Student: How does a binder grip a surface where greasy and aromatic strands lie among loops rich in lysine? That is the problem at this site on the PBCV-specific basic adaptor domain-containing protein.

The target is: MGQRIGKEKIDREEGYLYFVGKDGYVWAAPMKHKTGGRKKKVGNEKIMKERGYMYYLDKGGYVAKAKMKNA

The starting nanobody is: EVQLVESGGGLVQAGGSLRLSCAASGFTLGLYRVDWYRQAPGKQRVVVASIIGFGQTLYSNSVKGRFTISRDNAKNTVYLQMNSLKPEDTAVYYCAADDVYGVSDDPEYYWGQGTQVTVSS

Predicted complex (target, then binder):
């Protein structure tokens, strides 16, 4: 269960995985053996991460957060 | 102690199925990007499937439509369901965990020991 918190829409490209980096921005990374593609910052919105939450790009292209459950 | 352990490999006839498991201990696998690689005899190790976050996935063209990567965070395990297997899928399969969220202060990723998959014609 996640809560959408981002206001920027990020349009996904085929062949890339999307995540919120340590810097608070959305990045896109290709599969690791792809020679022409290195991870790139694709978002301009900086997300201020809170302890205890995991941040991700939802299906609609917006950043969302979800509480981390104990493992 | 940090470990990734692959299991589920074996000998199977062409057209068959196998499910590989990648179980983590000592860290929370759901916080990592997880890749399945394979290395066929005499070939370079290549990635075939990747999963990140709450289920975002990528597949190589050679396995797309036949393989499915999935994650069970309660069991701290990632799976690779391999259907419609071909002799060309014969390889040692490895899982790797990449710390893309910065929740680990040590190596950016971990590797398992590998599990052999052999597909007979």
């Amino acid at each position: 269960m996640g809560q959408r918190i981002g206001k920027e829409k990020i349009d996904r490209e085929e062949g890339y995985l999307y995540f919120v980096g340590k810097d608070g921005y959305v990045w896109a990374a290709p599969m690791k053996h792809k020679t022409g593609g290195r991870k790139k910052k694709v978002g301009n919105e900086k997300i201020m991460k809170e302890r205890g939450y995991m941040y991700y790009l939802d299906k609609g292209g917006y950043v969302a957060k979800a509480k981390m459950k104990n493992a | 102690e940090v470990q990734l352990v692959e299991s589920g490999g074996g000998l199977v006839q062409a057209g068959g199925s196998l499910r590989l498991s990648c179980a983590a201990s000592g860290f929370t696998l759901g916080l990592y990007r997880v890749d399945w690689y394979r290395q066929a005899p005499g070939k370079q190790r290549v990635v075939v499937a990747s999963i990140i976050g709450f289920g975002q996935t990528l597949y190589s063209n050679s396995v797309k439509g036949r393989f499915t990567i999935s994650r069970d965070n309660a069991k701290n395990t990632v799976y690779l369901q391999m259907n419609s297997l071909k002799p060309e899928d014969t390889a040692v399969y490895y899982c790797a965990a990449d710390d893309v969220y910065g929740v680990s202060d040590d190596p950016e990723y971990y590797w398992g020991q590998g599990t052999q998959v052999t597909v007979s014609s």

Tutor: It has to cover nonpolar side chains while accommodating the positive charges beside them. All structures and binding effects here come from prediction, with nothing measured at the bench. Numbering runs sequentially along each chain, without an antibody scheme.

Student: What happens with D to S at position 35 and Q to P at position 56?

Tutor: Predicted affinity is lower. Originally, binder D35 grazes target K32, while Q56 in CDR2 lies against target L17 and Y18 and hydrogen-bonds to the latter's backbone. Proline cannot donate that bond, but the mutant has no reliable pose, and either substitution could be responsible.

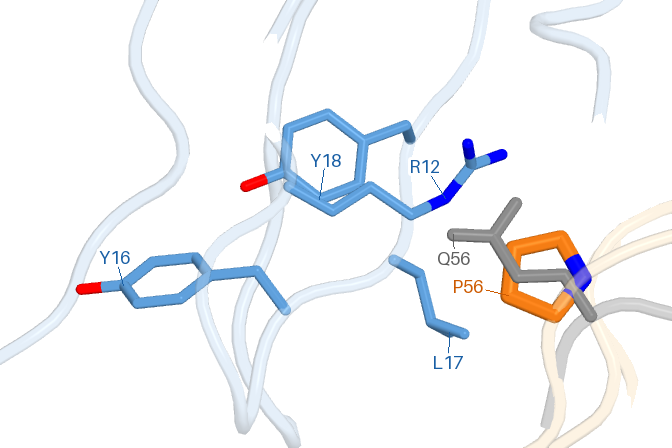
Q to P at position 56, overlaid on the earlier pose, with the old side chain gray, the new orange, and target R12, Y16, L17 and Y18 blue. Only one of the repeated predictions is pictured each time, with dashes for its possible hydrogen bonds; some don't hold up in repeat predictions, and the text doesn't count them.

Student: And R to E at position 33 with Y to M at position 101?

Tutor: The pair is expected to reduce affinity. Binder R33 touches target L17 and hydrogen-bonds to the backbone of target P30; binder Y101 meets target F19. The new contacts are uncertain, and charge reversal cannot be separated from losing the ring.

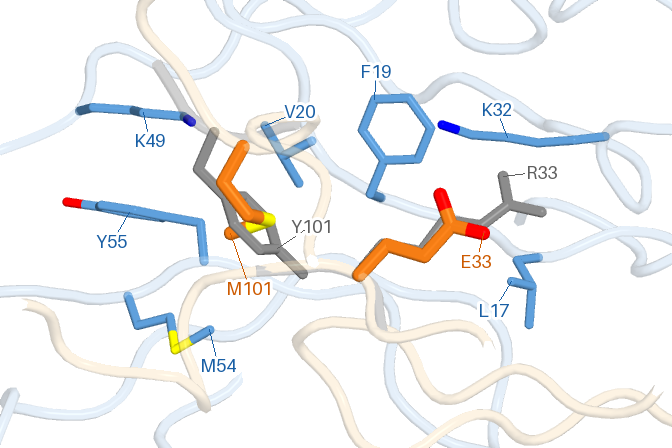
R to E at position 33 and Y to M at position 101, overlaid on the earlier pose near target L17, F19 and K32.

Student: What about L to A at position 58?

Tutor: This mutant is less likely to bind, by the model. The CDR2 leucine nestles among target G15, Y16, L17 and M31. Alanine is probably too short to cover them, though its placement is unresolved.

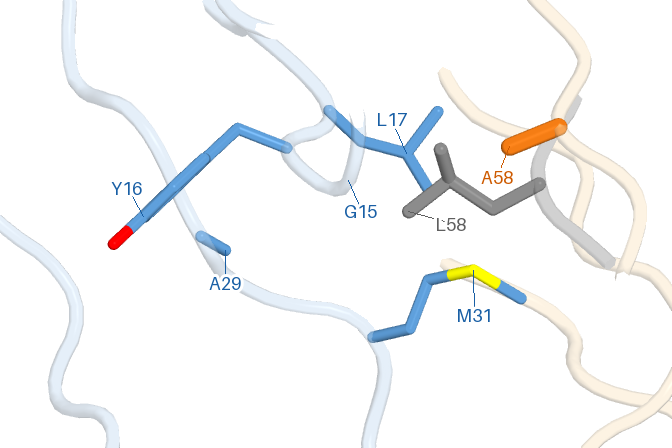
L to A at position 58, beside target G15, Y16, L17 and M31.

Student: Suppose L to V at position 58 accompanies L to N at position 31?

Tutor: Predicted affinity falls, and no dependable pose emerges. Valine shortens the same leucine, while polar asparagine replaces a CDR1 contact with target M54 and M68. Either could cost nonpolar packing.

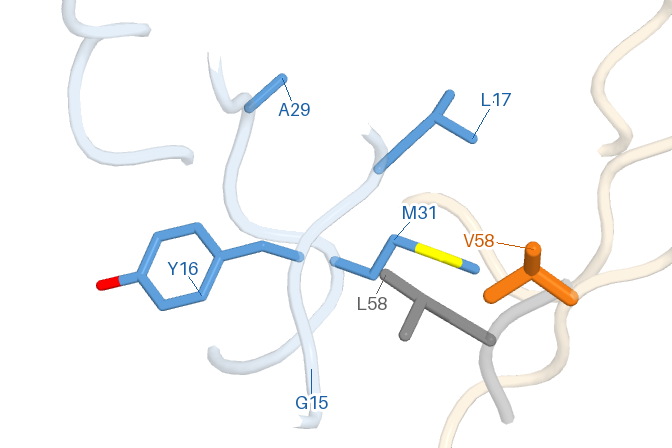
L to V at position 58, beside target G15, Y16, L17 and M31.

Student: How does S to G at position 50 fare?

Tutor: It is expected to reduce affinity. This CDR2 serine only brushes target L17 and M31, and the mutant's pose is uncertain, so contacts do not explain the loss.

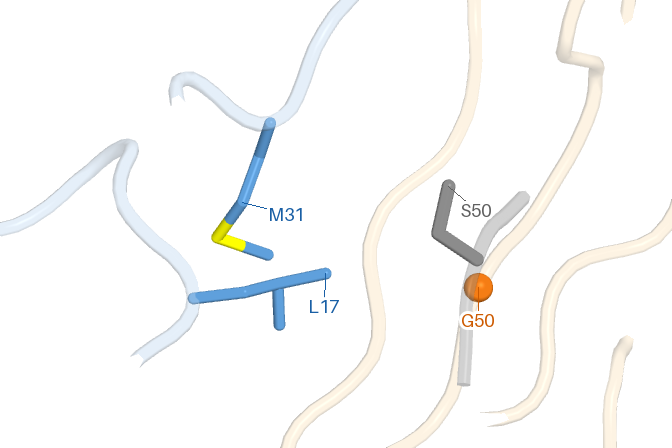
S to G at position 50, near target L17 and M31.

Student: And Q to Y at position 56?

Tutor: Binding is less likely, by the model. Tyrosine may be unable to reproduce glutamine's hydrogen bond to the backbone of target Y18, although there is no trustworthy pose to check.

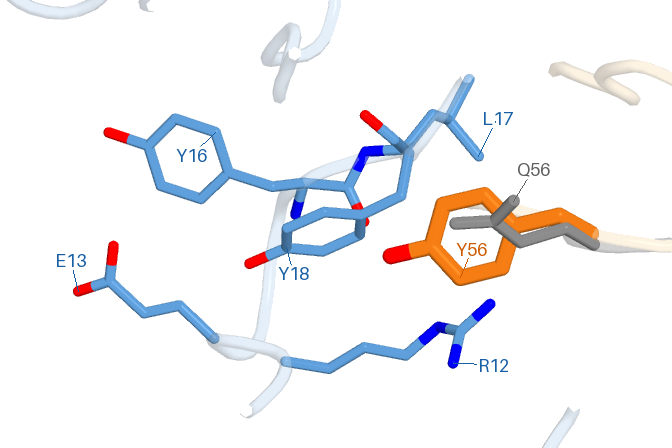
Q to Y at position 56, overlaid on the earlier pose near target R12, L17 and Y18.

Student: What of I to L at position 52 with Y to F at position 101?

Tutor: Predicted affinity is lower, so the start remains the working design. Binder I52 rests on target L17 and F19, and binder Y101 shares that phenylalanine. Altered branching or the missing hydroxyl might matter; the new geometry is unclear.

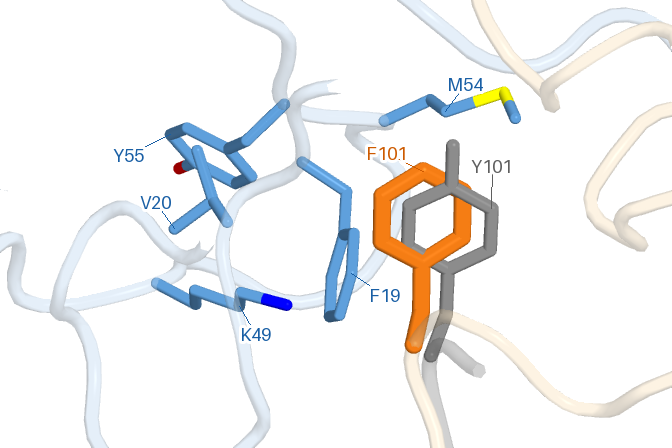
Y to F at position 101, overlaid on the earlier pose near target F19 and V20.

Student: What does G to D at position 102 do?

Tutor: It is expected to enhance affinity, and this mutant becomes the working design. The CDR3 glycine hardly reaches target K22, whereas aspartate lies against it and makes a backbone-mediated hydrogen bond with target K39. An acid plausibly suits these lysines. The gain comes despite binder Q56 losing its packing against target Y18, and binder K64 its salt bridge to target E14.

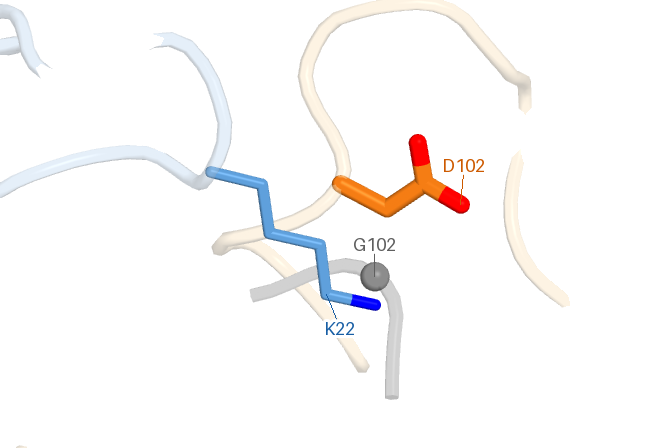
G to D at position 102 beside target K22, with the old binder overlaid on the new pose.

Student: And Y to M at position 59?

Tutor: Predicted affinity is about the same, so tyrosine stays. Both side chains merely skim target M31 from CDR2.

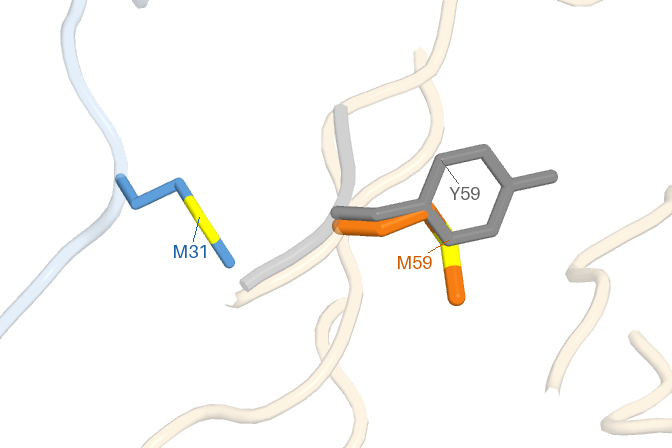
Y to M at position 59, near target M31.

Student: How about F to V at position 54 with D to Q at position 102?

Tutor: The mutant is far less likely to bind, by the model, and cannot be placed with confidence. Binder F54 covers target M54, Y56 and A66, a patch valine probably cannot span. Glutamine also removes the charge beside target K22, so neither takes the blame alone.

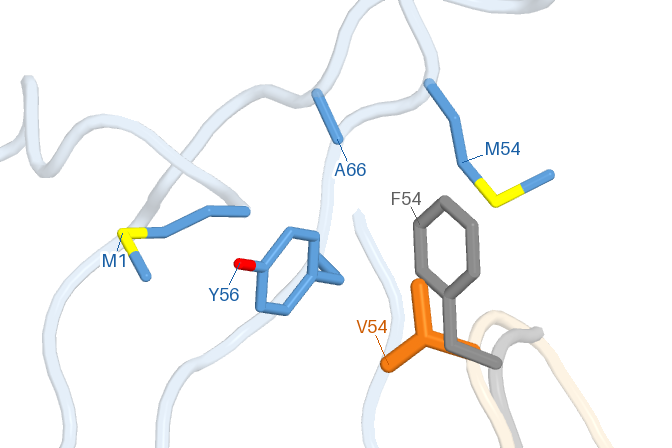
F to V at position 54, beside target M54, Y56 and A66.

Student: What follows from G to I at position 30?

Tutor: Predicted affinity is higher, and isoleucine joins the working design. Glycine has no consistent partner, while isoleucine reaches from CDR1 to target M54, probably extending the nonpolar contact. Binder Q56 also regains its packing against target Y18 and loses a hydrogen bond to target R12.

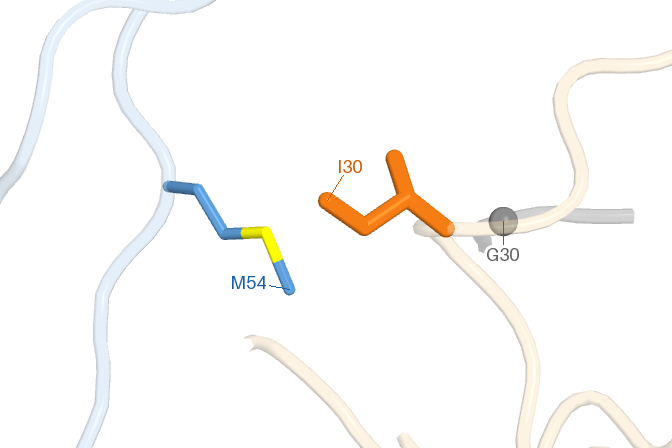
G to I at position 30, beside target M54.

Student: And I to K at position 52?

Tutor: That is expected to reduce affinity sharply. No reliable pose results, but replacing isoleucine against target L17 and F19 would presumably bury a charge on a greasy surface.

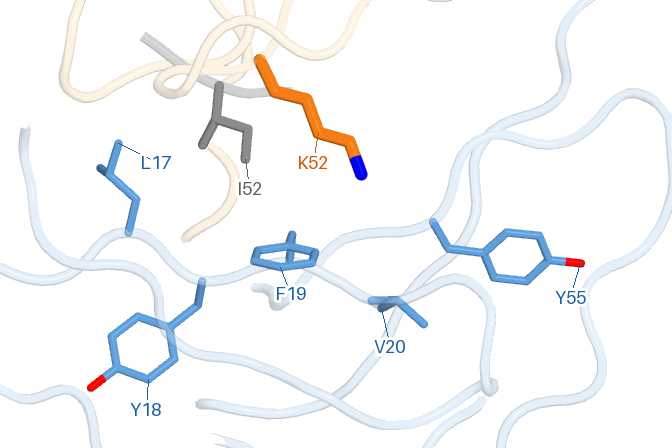
I to K at position 52, near target L17, Y18 and F19.

Student: What about V to Y at position 103?

Tutor: Predicted affinity is much lower. The CDR3 valine sits against target D23 and W27. Tyrosine meets target K39 instead, and binder D102 stops packing against target K22, suggesting that the bulky ring displaces the loop.

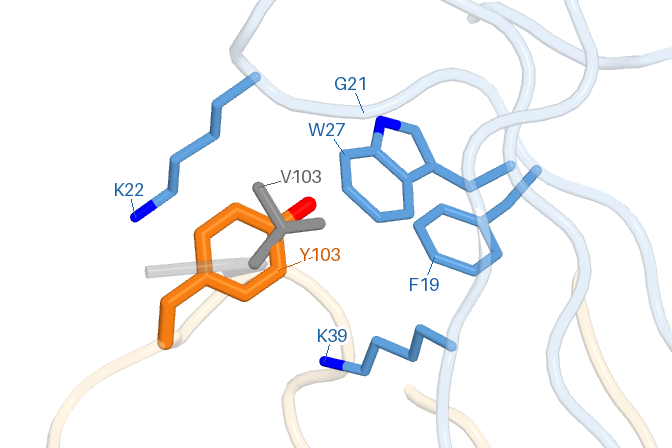
V to Y at position 103 near target K22, W27 and K39, with the old binder overlaid on the new pose.

Student: How does D to E at position 102 compare?

Tutor: Expected affinity is essentially unchanged, and aspartate stays. Glutamate keeps the contacts with target K22 and K39 and adds a salt bridge to the former. Either acid seems to serve.

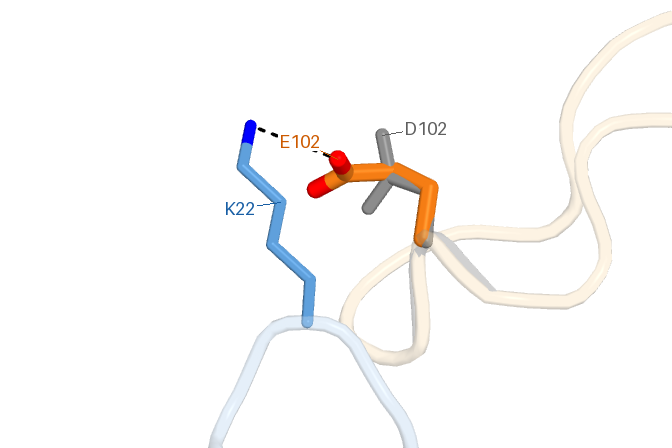
D to E at position 102, beside target K22.

Student: And V to T at position 103 with Y to E at position 109?

Tutor: Together they are expected to enhance affinity, and both enter the working design. Threonine, similar in size to valine, keeps the contact with target W27 but drops target D23. At CDR3 position 109, a salt bridge to target K32 replaces tyrosine's packing and hydrogen bond with it. Binder Y101 gains contact with target K22, while binder R33 leaves target L17. Charge pairing may help, but neither substitution is tested alone.

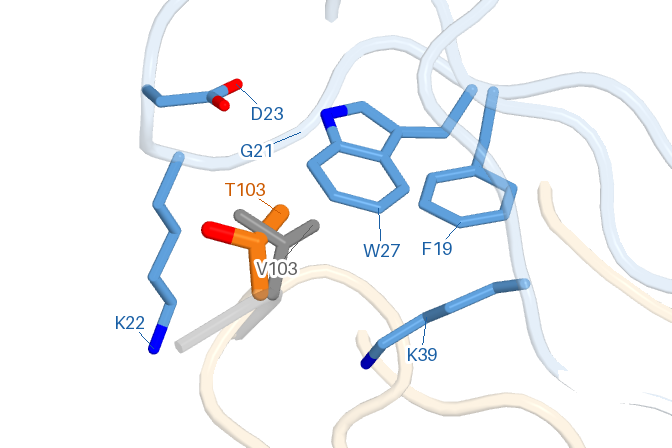
V to T at position 103, near target K22, D23 and W27.

Student: What happens with S to I at position 50?

Tutor: Binding becomes far less likely, by the model. Isoleucine presses against target L17 and M31, which serine only grazes, and binder R33 gains hydrogen bonds to target M31 and H33. However, binder D98 loses its salt bridge to target K32, and binder Q56 its packing against target Y18. The extra bulk apparently disturbs the wider interface.

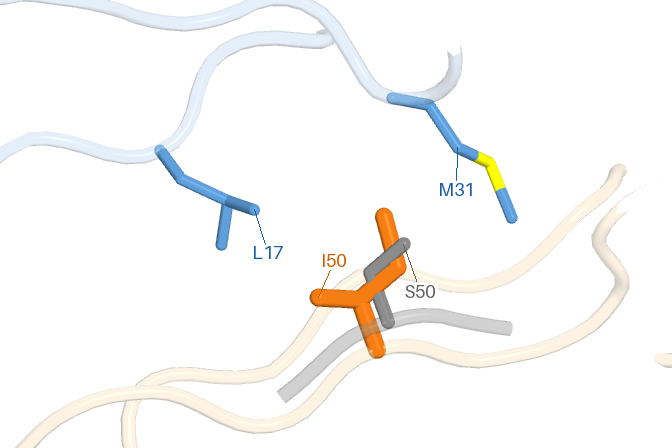
S to I at position 50, beside target L17 and M31.

Student: And D to W at position 98?

Tutor: Predicted affinity drops steeply. This CDR3 residue trades its salt bridge with target K32 for contact with target H33, while binder Q56 and Y101 lose packing against target Y18 and K22, respectively. New contacts, including a salt bridge from binder E109 to target K34, seem not to compensate.

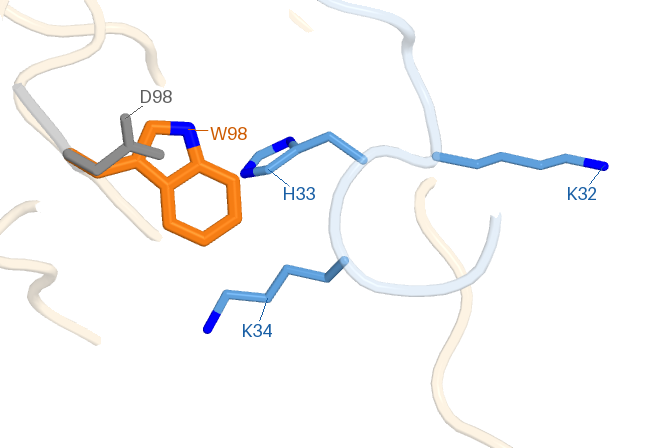
D to W at position 98, near target K32, H33 and K34.

Student: Which design comes out best overall?

Tutor: The one carrying I30, D102, T103 and E109, whose predicted affinity is far higher than the start's and whose interface is modelled confidently.

Its sequence is: EVQLVESGGGLVQAGGSLRLSCAASGFTLILYRVDWYRQAPGKQRVVVASIIGFGQTLYSNSVKGRFTISRDNAKNTVYLQMNSLKPEDTAVYYCAADDVYDTSDDPEEYWGQGTQVTVSS

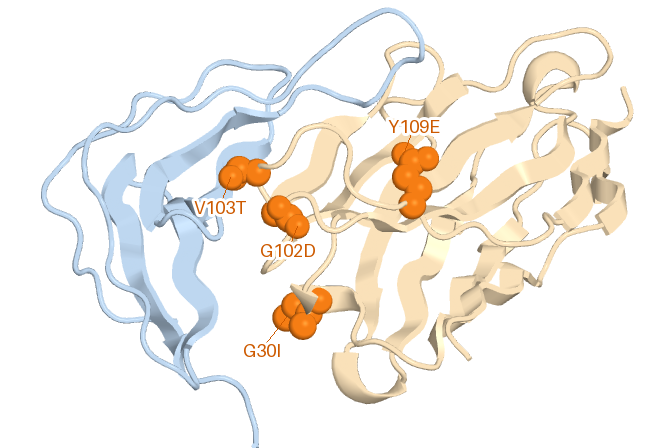
The final complex, with the target pale blue, the binder pale orange and side chains differing from the start as orange spheres.

Student: So what does this target want from a binder?

Tutor: The predictions favor a nonpolar center with acids beside it. Binder I52, L58, V100 and Y101 cover the patch formed by target L17, F19 and M31, while binder I30 and aromatic F54 meet target M54. Binder Q56 supplies a hydrogen bond to the target's backbone. Among the acids, binder D98 and E109 pair with target K32 and binder D99 with target K22, and either aspartate or glutamate suits position 102.

They also favor modest side chains at binder positions 50 and 103, namely serine and threonine. They disfavor isoleucine or glycine at 50, a positive charge at 52, a shortened side chain at 58, and large rings at 56, 98 or 103.